# Editing an antibody Fv against the ParE protein

Target, plasmid stabilization system protein ParE from Pseudomonadota: MKVRYSPEAIADLRRVVDFVEAENPFAARRIALDLQEGVDRLKRFPKIGLPVLKAPDPELIRDLYIGRYTARYLIADETIYILRIWHNKENEKNF

Starting antibody Fv: VH: QVQLVQSGAEVKKPGASVKVSCKASGYNLTDLEIHWVRQAPGQGLEWMGWIDFEDGETNYAQKVQGRVTMTADTSTSTAYMDLRSLRSDDTAVYYCARLFPDPDDAVWGQGTTVTVSS VL: DIVMTQTPLSLSVTPGQPASISCKSSQSFDEFAIYQFLYWYLQKPGQPPQLLIYEASNRFSGVPDRFSGSGSGTDFTLKISRVEAEDVGIYYCMQLHRRPFTFGQGTKVEIK

This is the structural model for those sequences.
Amino acid sequence: MKVRYSPEAIADLRRVVDFVEAENPFAARRIALDLQEGVDRLKRFPKIGLPVLKAPDPELIRDLYIGRYTARYLIADETIYILRIWHNKENEKNF
Amino acid sequence: QVQLVQSGAEVKKPGASVKVSCKASGYNLTDLEIHWVRQAPGQGLEWMGWIDFEDGETNYAQKVQGRVTMTADTSTSTAYMDLRSLRSDDTAVYYCARLFPDPDDAVWGQGTTVTVSS
Amino acid sequence: DIVMTQTPLSLSVTPGQPASISCKSSQSFDEFAIYQFLYWYLQKPGQPPQLLIYEASNRFSGVPDRFSGSGSGTDFTLKISRVEAEDVGIYYCMQLHRRPFTFGQGTKVEIK
């Protein structure tokens, strides 16, 4: 399956990485690579994230937990769309 | 000043094992990942894998998966690479390195020559 | 695995003249690339590799400004504006974008 990032997910990723880079450039790069690897596993295992039970299609809208971060994604046909990315201590937001 | 210092040269027979050490100094161990890279005589560089000192997490290149074990001893600040079932094409210089991505912290060990011959 | 292909594999340069080395990856680094995890190393005979350029375009501490890196996606370039005798050796590109991490096959730079 393919992976695509929404504009919002790209901005989210930049935000979470920049927050960490100010204090620890090494940790920021590790987090970026770990997020990339975690999302890349969805190409082979699209349903490893937990269903978002309050979403319109809980089997298709899922949360993947990667360390202290969450990636919310949509499974659509042959493509996985990364919708949002946040640190687990941030408030979950409706999309 | 950060440094990586490796153990000395080894000569081994096919089928034996070798364990190379890499002592880190000047590092905070909670942020330390050590990569292993080898270079056969007259050849390019080949990444073998890495280990995280903090939690012992490892990742190995497929070519050496099943024959390599990477470990870390936080009490001595030393990483180890154990390569088993040696073959003649394992003859190389083995480097430990800090590859990732702090611009002030890109250090390589001096290299350890491992020769595998009958 | 991501294959990194360098061209040329050998380069003979008159002192003071420019040199350029290309590195192409077999897969595009994704739009996720907050960091362009592409690195350039110089290996002099009998020495470990030394970092020149990190994250495609940033000179490592102490690297002369005659070295520059550029590129994104699949195509990356190292340029030396004026080659000096101390610049001889084998240059490698390396990707840290996706495991297993991989190097180009190397470019030998000589003075003619």
């Amino acid at each position: 399956m393919k992976v695509r990032y929404s504009p919002e997910a790209i901005a989210d990723l930049r935000r979470v990485v920049d927050f960490v880079e100010a204090e620890n450039p090494f940790a920021a790069r590790r987090i970026a690579l770990d997020l990339q690897e975690g999302v890349d596993r969805l190409k082979r295992f699209p349903k490893i994230g937990l269903p978002v039970l309050k979403a319109p299609d809980p089997e298709l809208i899922r949360d993947l937990y990667i360390g202290r971060y969450t990636a919310r994604y949509l499974i659509a046909d042959e493509t996985i769309y990364i919708l949002r990315i946040w640190h687990n201590k941030e408030n979950e937001k409706n999309f | 000043q950060v440094q990586l210092v490796q153990s000395g040269a080894e000569v081994k027979k096919p089928g034996a094992s070798v364990k190379v050490s890499c002592k880190a100094s000047g590092y905070n161990l909670t942020d330390l990942e050590i990569h292993w890279v080898r270079q056969a005589p007259g050849q390019g560089l080949e990444w073998m894998g890495w280990i995280d000192f903090e939690d012992g997490e490892t990742n190995y290149a497929q070519k050496v998966q099943g024959r390599v074990t990477m470990t870390a001893d936080t009490s001595t600040s030393t990483a180890y690479m154990d390569l088993r079932s040696l073959r003649s094409d394992d003859t190389a210089v083995y480097y430990c390195a800090r590859l990732f991505p702090d611009p002030d912290d890109a250090v390589w060990g001096q290299g350890t020559t491992v020769t595998v011959s009958s | 695995d991501i294959v990194m292909t360098q061209t040329p594999l050998s380069l003979s340069v008159t002192p003071g003249q420019p040199a350029s080395i290309s590195c192409k990856s077999s897969q595009s680094f994704d739009e996720f690339a907050i960091y362009q995890f592409l690195y350039w190393y110089l290996q002099k005979p009998g020495q470990p590799p030394q970092l020149l350029i990190y994250e495609a375009s940033n000179r490592f501490s102490g690297v002369p400004d005659r070295f520059s890196g550029s590129g994104s996606g699949t195509d990356f370039t190292l340029k030396i504006s004026r080659v000096e005798a101390e610049d001889v050796g084998i240059y490698y590109c390396m990707q840290l974008h996706r495991r297993p991490f991989t190097f180009g096959q190397g470019t030998k730079v000589e003075i003619k």

All structures and binding effects described here were predicted by computation, and none was measured in a laboratory. Binder residues carry the prefix H: (heavy chain) or L: (light chain), and target residues carry none. Numbering is sequential along each chain.

The site was mostly helical. In the starting design, the heavy chain met F26, R29, R30 and L33, with H:E33 and H:D52 forming salt bridges to R30. CDR-L1 lay across a largely nonpolar patch that included L13, V17, A28 and A32, while L:E55 in CDR-L2 paired with R29. CDR-L3 reached L33, Q36 and the acidic E37 and D40. This design served as the first running best.

1. Carrying H:D31->N + L:E55->M, the binder was predicted to be greatly impaired in binding relative to the running best. H:D31 in CDR-H1 had only grazed N24 and F26, whereas L:E55 had formed a salt bridge with R29. The mutant could not be placed reliably on the target. Both edits removed a negative charge, and the missing partner for R29 was a plausible cause, though neither edit was tested alone. Both were discarded.

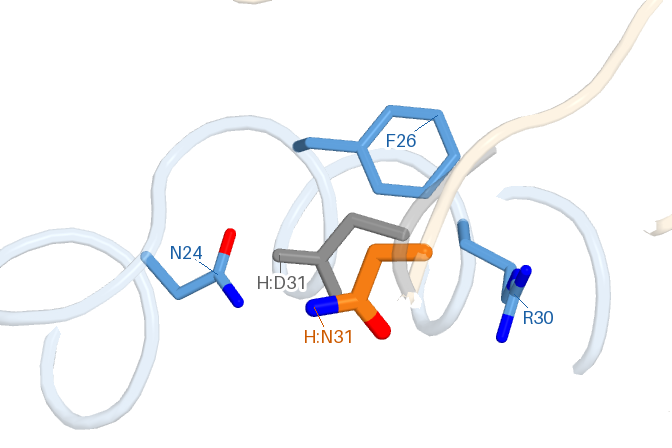
H:D31->N laid onto the earlier design's pose near N24, F26 and R30, with the old side chain gray, the new one orange and target residues blue. Here and below, any dashes link polar atoms that lie close in one sampled model; the text counts only contacts that most of the models share.

2. H:P101->G + L:Y35->F sharply weakened predicted binding and was not kept. L:Y35 in CDR-L1 had nestled among V17, E21, A28, R29 and A32 and hydrogen-bonded to E21, while H:P101 in CDR-H3 had brushed F26 and R29. No dependable complex emerged. Phenylalanine retained the ring without its hydroxyl, and glycine may have loosened a loop that proline had restrained.

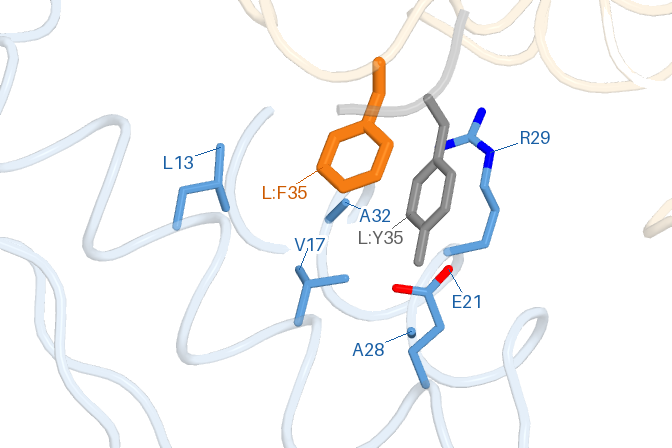
L:Y35->F with target residues L13, V17, E21, A28, R29 and A32.

3. L:F32->N + L:F37->Q probably improved binding, according to the model, and this mutant became the running best. In CDR-L1, L:F32 had rested against Y5, L13 and Q36, and the smaller asparagine met I10 instead. L:F37 had leaned on R29, which the glutamine hardly reached. Elsewhere, L:R99 gained contact with L33 and a salt bridge to D34. Removing the bulky rings may have let CDR-L3 settle more favorably against the helix.

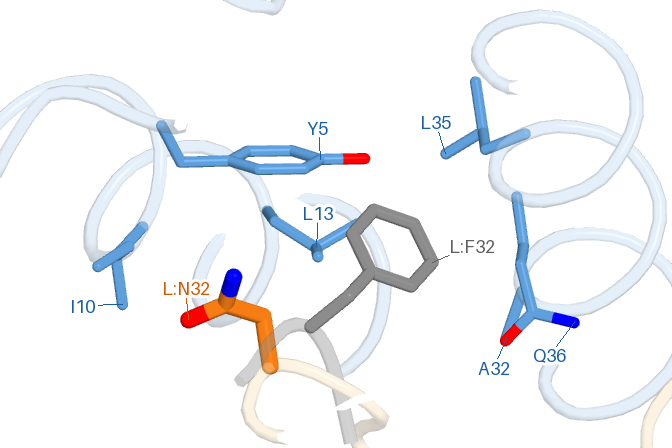
L:F32->N with target residues Y5, I10, L13, A32, L35 and Q36.

4. The L:Y35->N + L:E55->V mutant was expected to bind far less avidly than the running best and was dropped. Its position on the target was uncertain. Asparagine was presumably too small to cover the tyrosine's patch around V17 and A32, and valine could not replace the salt bridge from L:E55 to R29. Either loss could have been responsible.

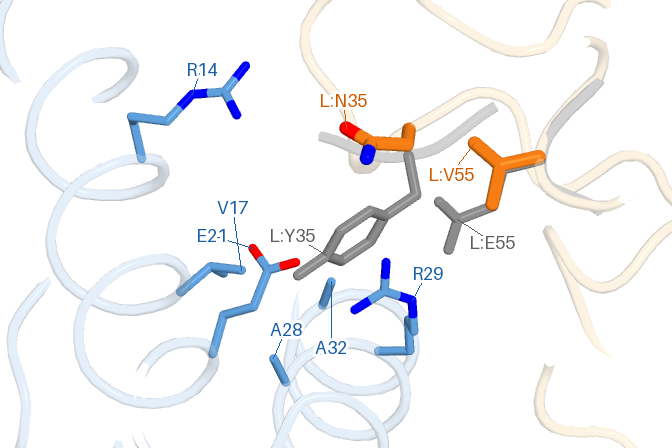
L:Y35->N + L:E55->V laid onto the earlier pose near R14, V17, E21, A28, R29 and A32.

5. In the H:D31->G + L:Y35->Q mutant, predicted recognition of the target was much poorer than in the running best, which was retained. H:D31 had by now been donating its carboxylate to a hydrogen bond with N24, and glycine removed that side chain. Glutamine could still form hydrogen bonds but lacked the broad, flat face of L:Y35. Lost packing was a reasonable inference, although there was no trustworthy structure to confirm it.

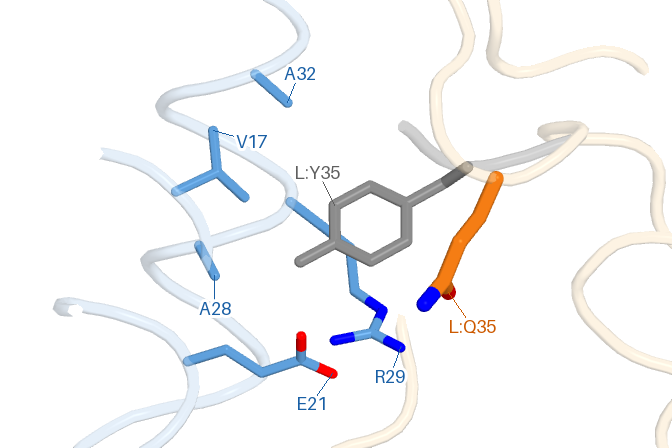
L:Y35->Q laid onto the earlier pose near V17, E21, A28, R29 and A32.

6. For H:D31->N + L:N32->F, the model expected binding to fall steeply, and the pair was rejected. The first edit neutralized the aspartate bonded to N24. The second restored the original ring where L:N32 had touched I10, this time without L:F37 nearby. The ring may have crowded the adjusted interface, but no clear binding mode was found, and its effect could not be separated from the lost charge.

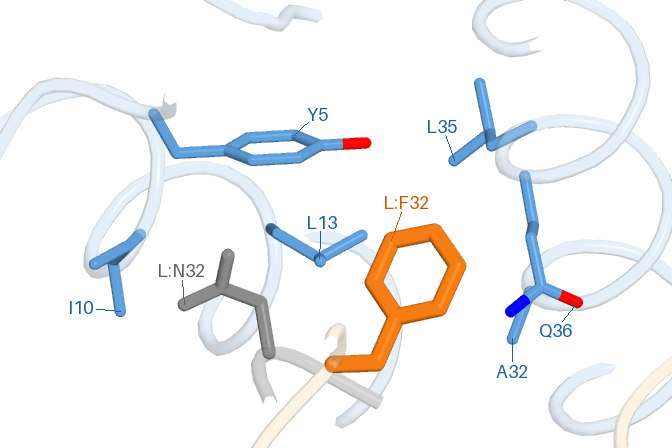
L:N32->F with target residues Y5, I10, L13, A32, L35 and Q36.

7. Carrying L:Y35->K + L:R99->H, the binder was severely impaired in computed binding, so the running best stood. L:R99 in CDR-L3 had lain along L33 and E37, formed salt bridges with D34 and E37, and made a backbone hydrogen bond with E37. The mutant had no convincing placement. Histidine, shorter and mostly neutral, probably could not span those acids, while lysine brought a positive charge in place of the ring beside R29.

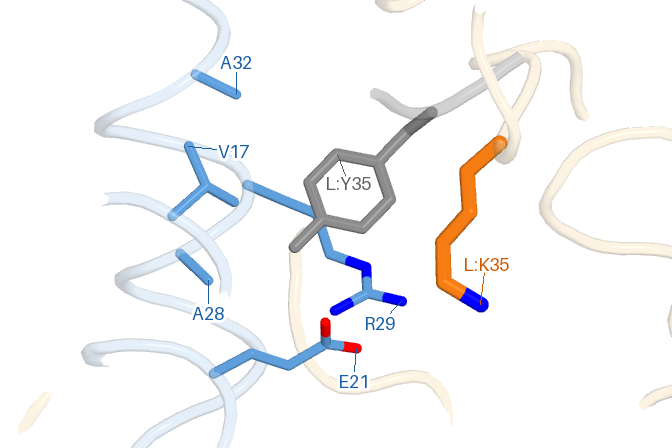
L:Y35->K laid onto the earlier pose near V17, E21, A28, R29 and A32.

8. H:D52->L + H:L99->F strengthened predicted binding, and both edits were carried forward. In CDR-H2, leucine exchanged the salt bridge to R30 for a glancing contact. Position H:99 in CDR-H3 had no persistent contact with the target before or after. L:R98 gained packing against Q36, while L:H97 lost its hydrogen bonding to Q36 and H:E33 its packing against R30. These contacts did not explain the gain, which may have come from a change in how the loops were supported.

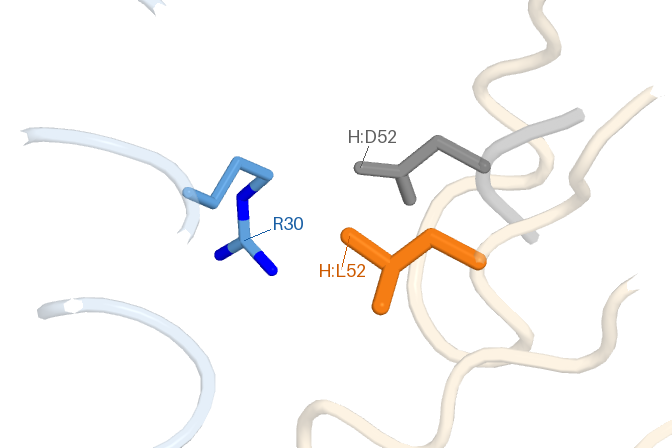
H:D52->L with target residue R30.

9. H:P101->A + L:N32->F probably impaired binding greatly, by the model's estimate, and was set aside. H:P101 had pressed against R29 and L:N32 against I10, but the new contacts could not be established. Restoring L:F32 had now fared badly with two different partner edits, suggesting that the small amide suited this version of CDR-L1 better.

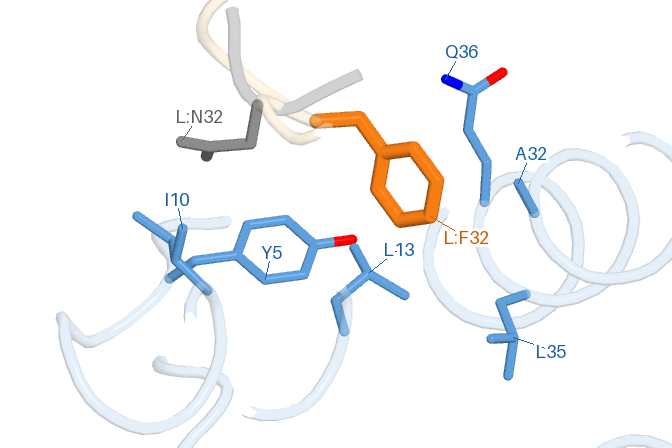
L:N32->F beside Y5, I10, L13, A32, L35 and Q36 of the target.

10. The H:D31->P + L:Q37->Y mutant was predicted to bind much less avidly than the running best and was not adopted. Proline gave up the aspartate's hydrogen bond and packing with N24. The new tyrosine lay against R29 and L:H97 regained a backbone hydrogen bond to Q36, but L:Y35 lost A28 and L:R98 came near the similarly charged K43. The added contacts apparently did not repay these disturbances.

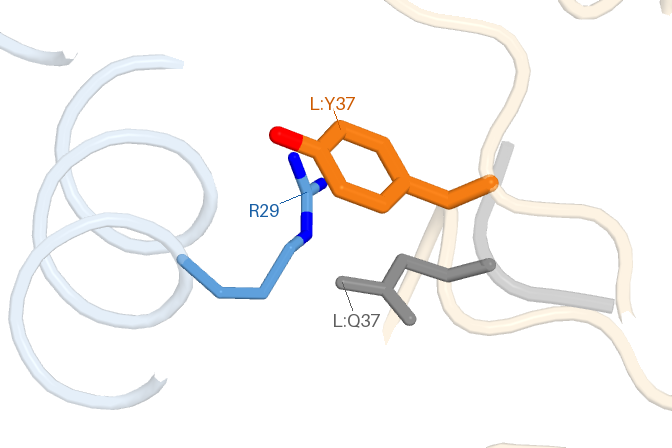
L:Q37->Y with target residue R29.

11. In the H:D31->N + L:Q37->F mutant, modelled recognition was poorer than in the running best, and neither edit was kept. Asparagine still touched N24 but hydrogen-bonded to R30 instead. Phenylalanine contacted R29 and L33, and L:H97 gained a hydrogen bond to Q36, yet L:Y35 again lost A28 and L:R99 lost L33. A ring at L:37 may have displaced its neighbors, although both mutants that introduced one also altered H:D31.

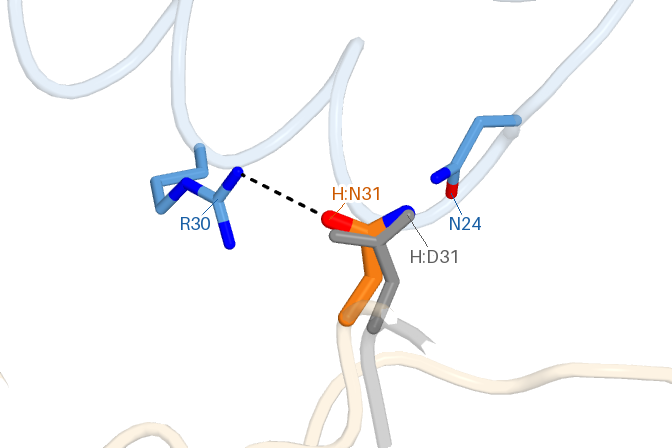
H:D31->N with target residues N24 and R30.

12. For H:P101->A + L:Y35->F, the model expected binding to hold about level, and the running best stayed unchanged. Alanine only skimmed R29, where proline had sat closely. Phenylalanine kept the packing with V17, E21, A28, R29 and A32 but lost the hydrogen bond to E21. The hydroxyl thus seemed dispensable here. In hindsight, this pointed toward glycine in mutant 2, albeit in an earlier background, and toward L:F32 in mutant 9.

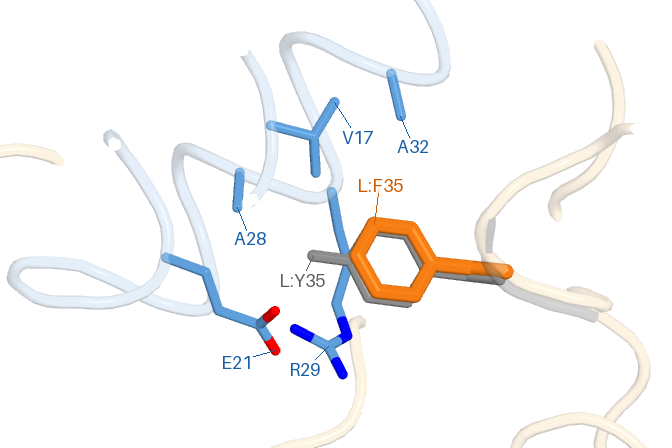
L:Y35->F with target residues V17, E21, A28, R29 and A32.

13. Carrying L:Y35->I + L:H97->Y, the binder was predicted to be heavily impaired relative to the running best, and the edits were discarded. No reliable complex was obtained. Isoleucine was nonpolar, but its branched shape may have fitted poorly where a flat ring had lain. In CDR-L3, L:H97 had only lightly touched L33 and Q36, and the larger tyrosine could have crowded them.

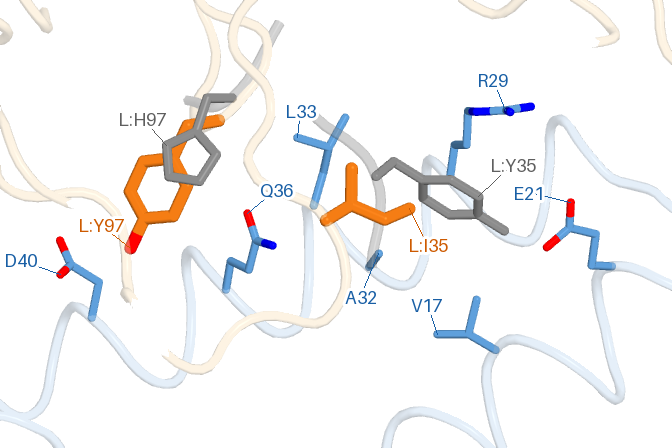
L:Y35->I + L:H97->Y with target residues V17, E21, R29, A32, L33, Q36 and D40.

14. H:E33->R + L:Y35->F greatly weakened computed binding and was rejected. H:E33 in CDR-H1 had formed a salt bridge with R30, and the mutant's orientation on the target was left in doubt. Because L:F35 had been tolerated in mutant 12, the charge reversal was the likelier cause, since it would turn attraction to R30 into repulsion.

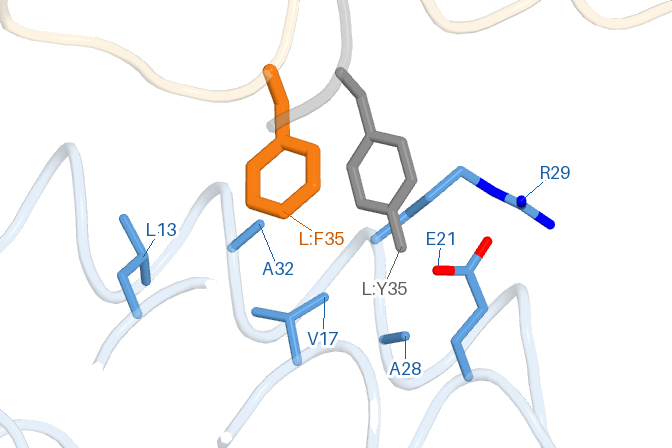
L:Y35->F beside L13, V17, E21, A28, R29 and A32 of the target.

15. H:R98->T + L:I34->R probably caused a large loss of binding, as modelled, and was not retained. H:R98 in CDR-H3 had lain against F26, and L:I34 in CDR-L1 against L13, R14 and V17. No credible arrangement replaced these contacts. Threonine may have been too short to reach F26, while the new arginine would have put a charge on a nonpolar patch next to R14.

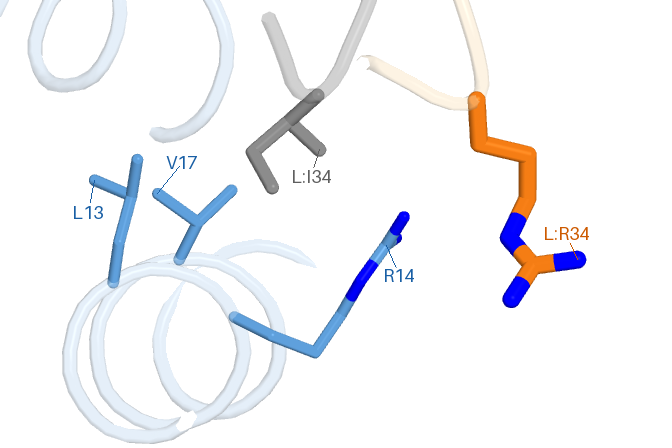
L:I34->R laid onto the earlier pose near L13, R14 and V17.

16. The H:P101->V + H:D102->T mutant was expected to bind more avidly than the running best and took its place. Valine made only light contact with F26 and R29, giving up proline's closer fit to R29. Threonine kept the aspartate's contact with F26 and added P25, and H:D105 also came against F26. An uncharged, methyl-bearing side chain plausibly suited these nonpolar rings better, though valine may also have helped by reshaping CDR-H3.

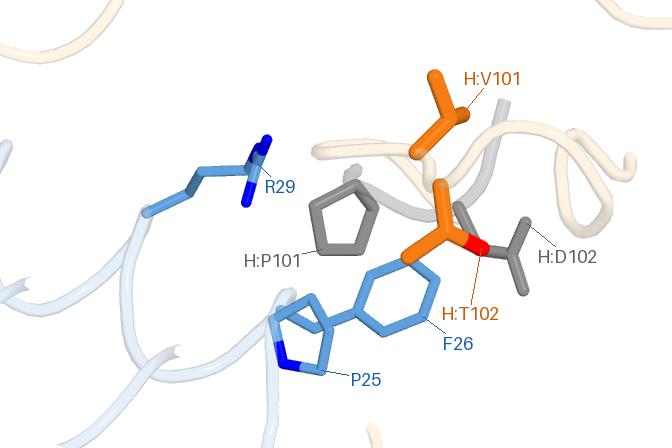
H:P101->V + H:D102->T with target residues P25, F26 and R29.

17. In the H:E33->L + L:R99->L mutant, predicted recognition was far poorer than in the running best, and both edits were dropped. The model found no well-defined complex. Leucine could reproduce neither the salt bridge from H:E33 to R30 nor those from L:R99 to D34 and E37. At least one of these positions appeared to need its charge, in contrast to H:52, where leucine had been accepted.

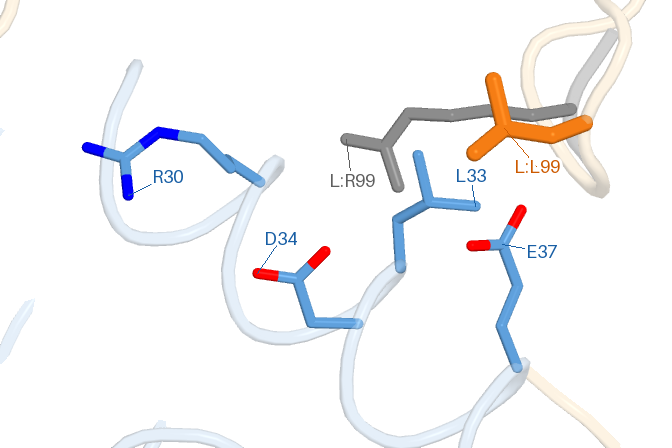
L:R99->L laid onto the earlier pose near R30, L33, D34 and E37.

18. For L:D30->Y + L:Y35->E, the model expected binding to fall sharply, and the running best was kept. L:D30 in CDR-L1 had sat near the similarly charged D40, so tyrosine might have eased a repulsion. Glutamate at L:35, however, removed the ring and would have set an acid beside E21. This probably outweighed any relief, although no secure placement was available to show it.

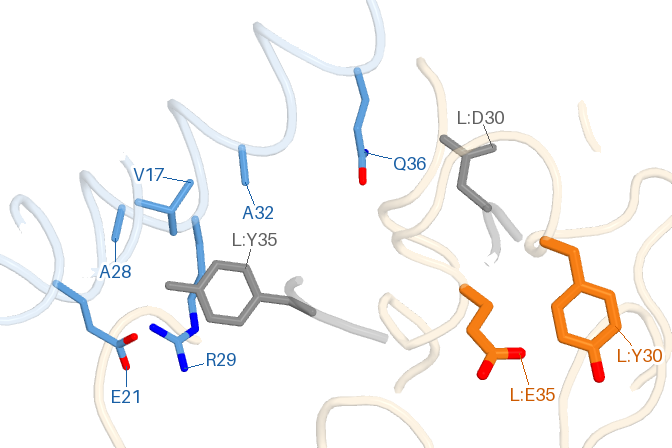
L:D30->Y + L:Y35->E laid onto the earlier pose near V17, E21, A28, R29, A32 and Q36.

The best design overall was mutant 16: VH: QVQLVQSGAEVKKPGASVKVSCKASGYNLTDLEIHWVRQAPGQGLEWMGWILFEDGETNYAQKVQGRVTMTADTSTSTAYMDLRSLRSDDTAVYYCARFFVTPDDAVWGQGTTVTVSS VL: DIVMTQTPLSLSVTPGQPASISCKSSQSFDENAIYQQLYWYLQKPGQPPQLLIYEASNRFSGVPDRFSGSGSGTDFTLKISRVEAEDVGIYYCMQLHRRPFTFGQGTKVEIK

It carried L:F32->N + L:F37->Q from mutant 3, H:D52->L + H:L99->F from mutant 8, and its own H:P101->V + H:D102->T. It was predicted to bind far better than the starting design, with moderate confidence in the modelled interface.

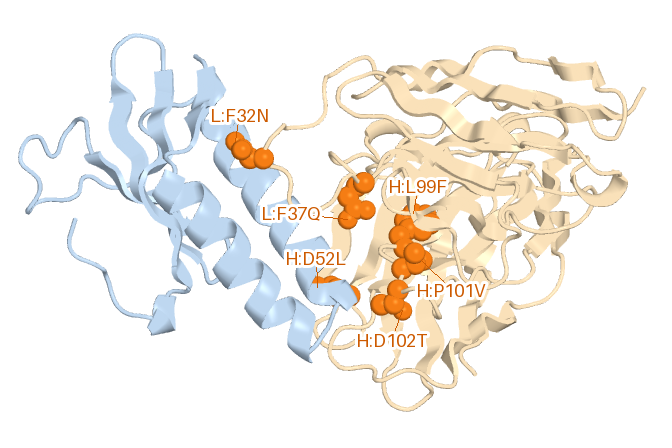
The final complex, with the target pale blue, the binder pale orange and side chains that differ from the start shown as orange spheres.

Because edits always came in pairs, the preferences of single positions remained inferences. On the target's nonpolar surfaces, the predictions favored an aromatic ring at L:35, either tyrosine or phenylalanine, and a hydrophobic residue such as isoleucine at L:34 against L13 and V17. H:F100 and L:F101, never edited, covered L33. Around P25 and F26, the favored CDR-H3 kept the long H:R98 and carried valine and threonine at H:101 and H:102.

At the charged surfaces, the predictions favored complementary partners: H:D31 by N24 and R30, H:E33 facing R30, L:E55 facing R29, and L:R99 spanning D34 and E37, with the unedited L:R98 paired to D40. Not every salt bridge was needed, since leucine at H:52 together with phenylalanine at H:99 was preferred. Amides were favored at L:32 and L:37. The changes to avoid, on these predictions, were returning bulky rings to those two positions, removing the ring at L:35, placing arginine at L:34 or glycine at H:101, and neutralizing or reversing the retained charge pairs.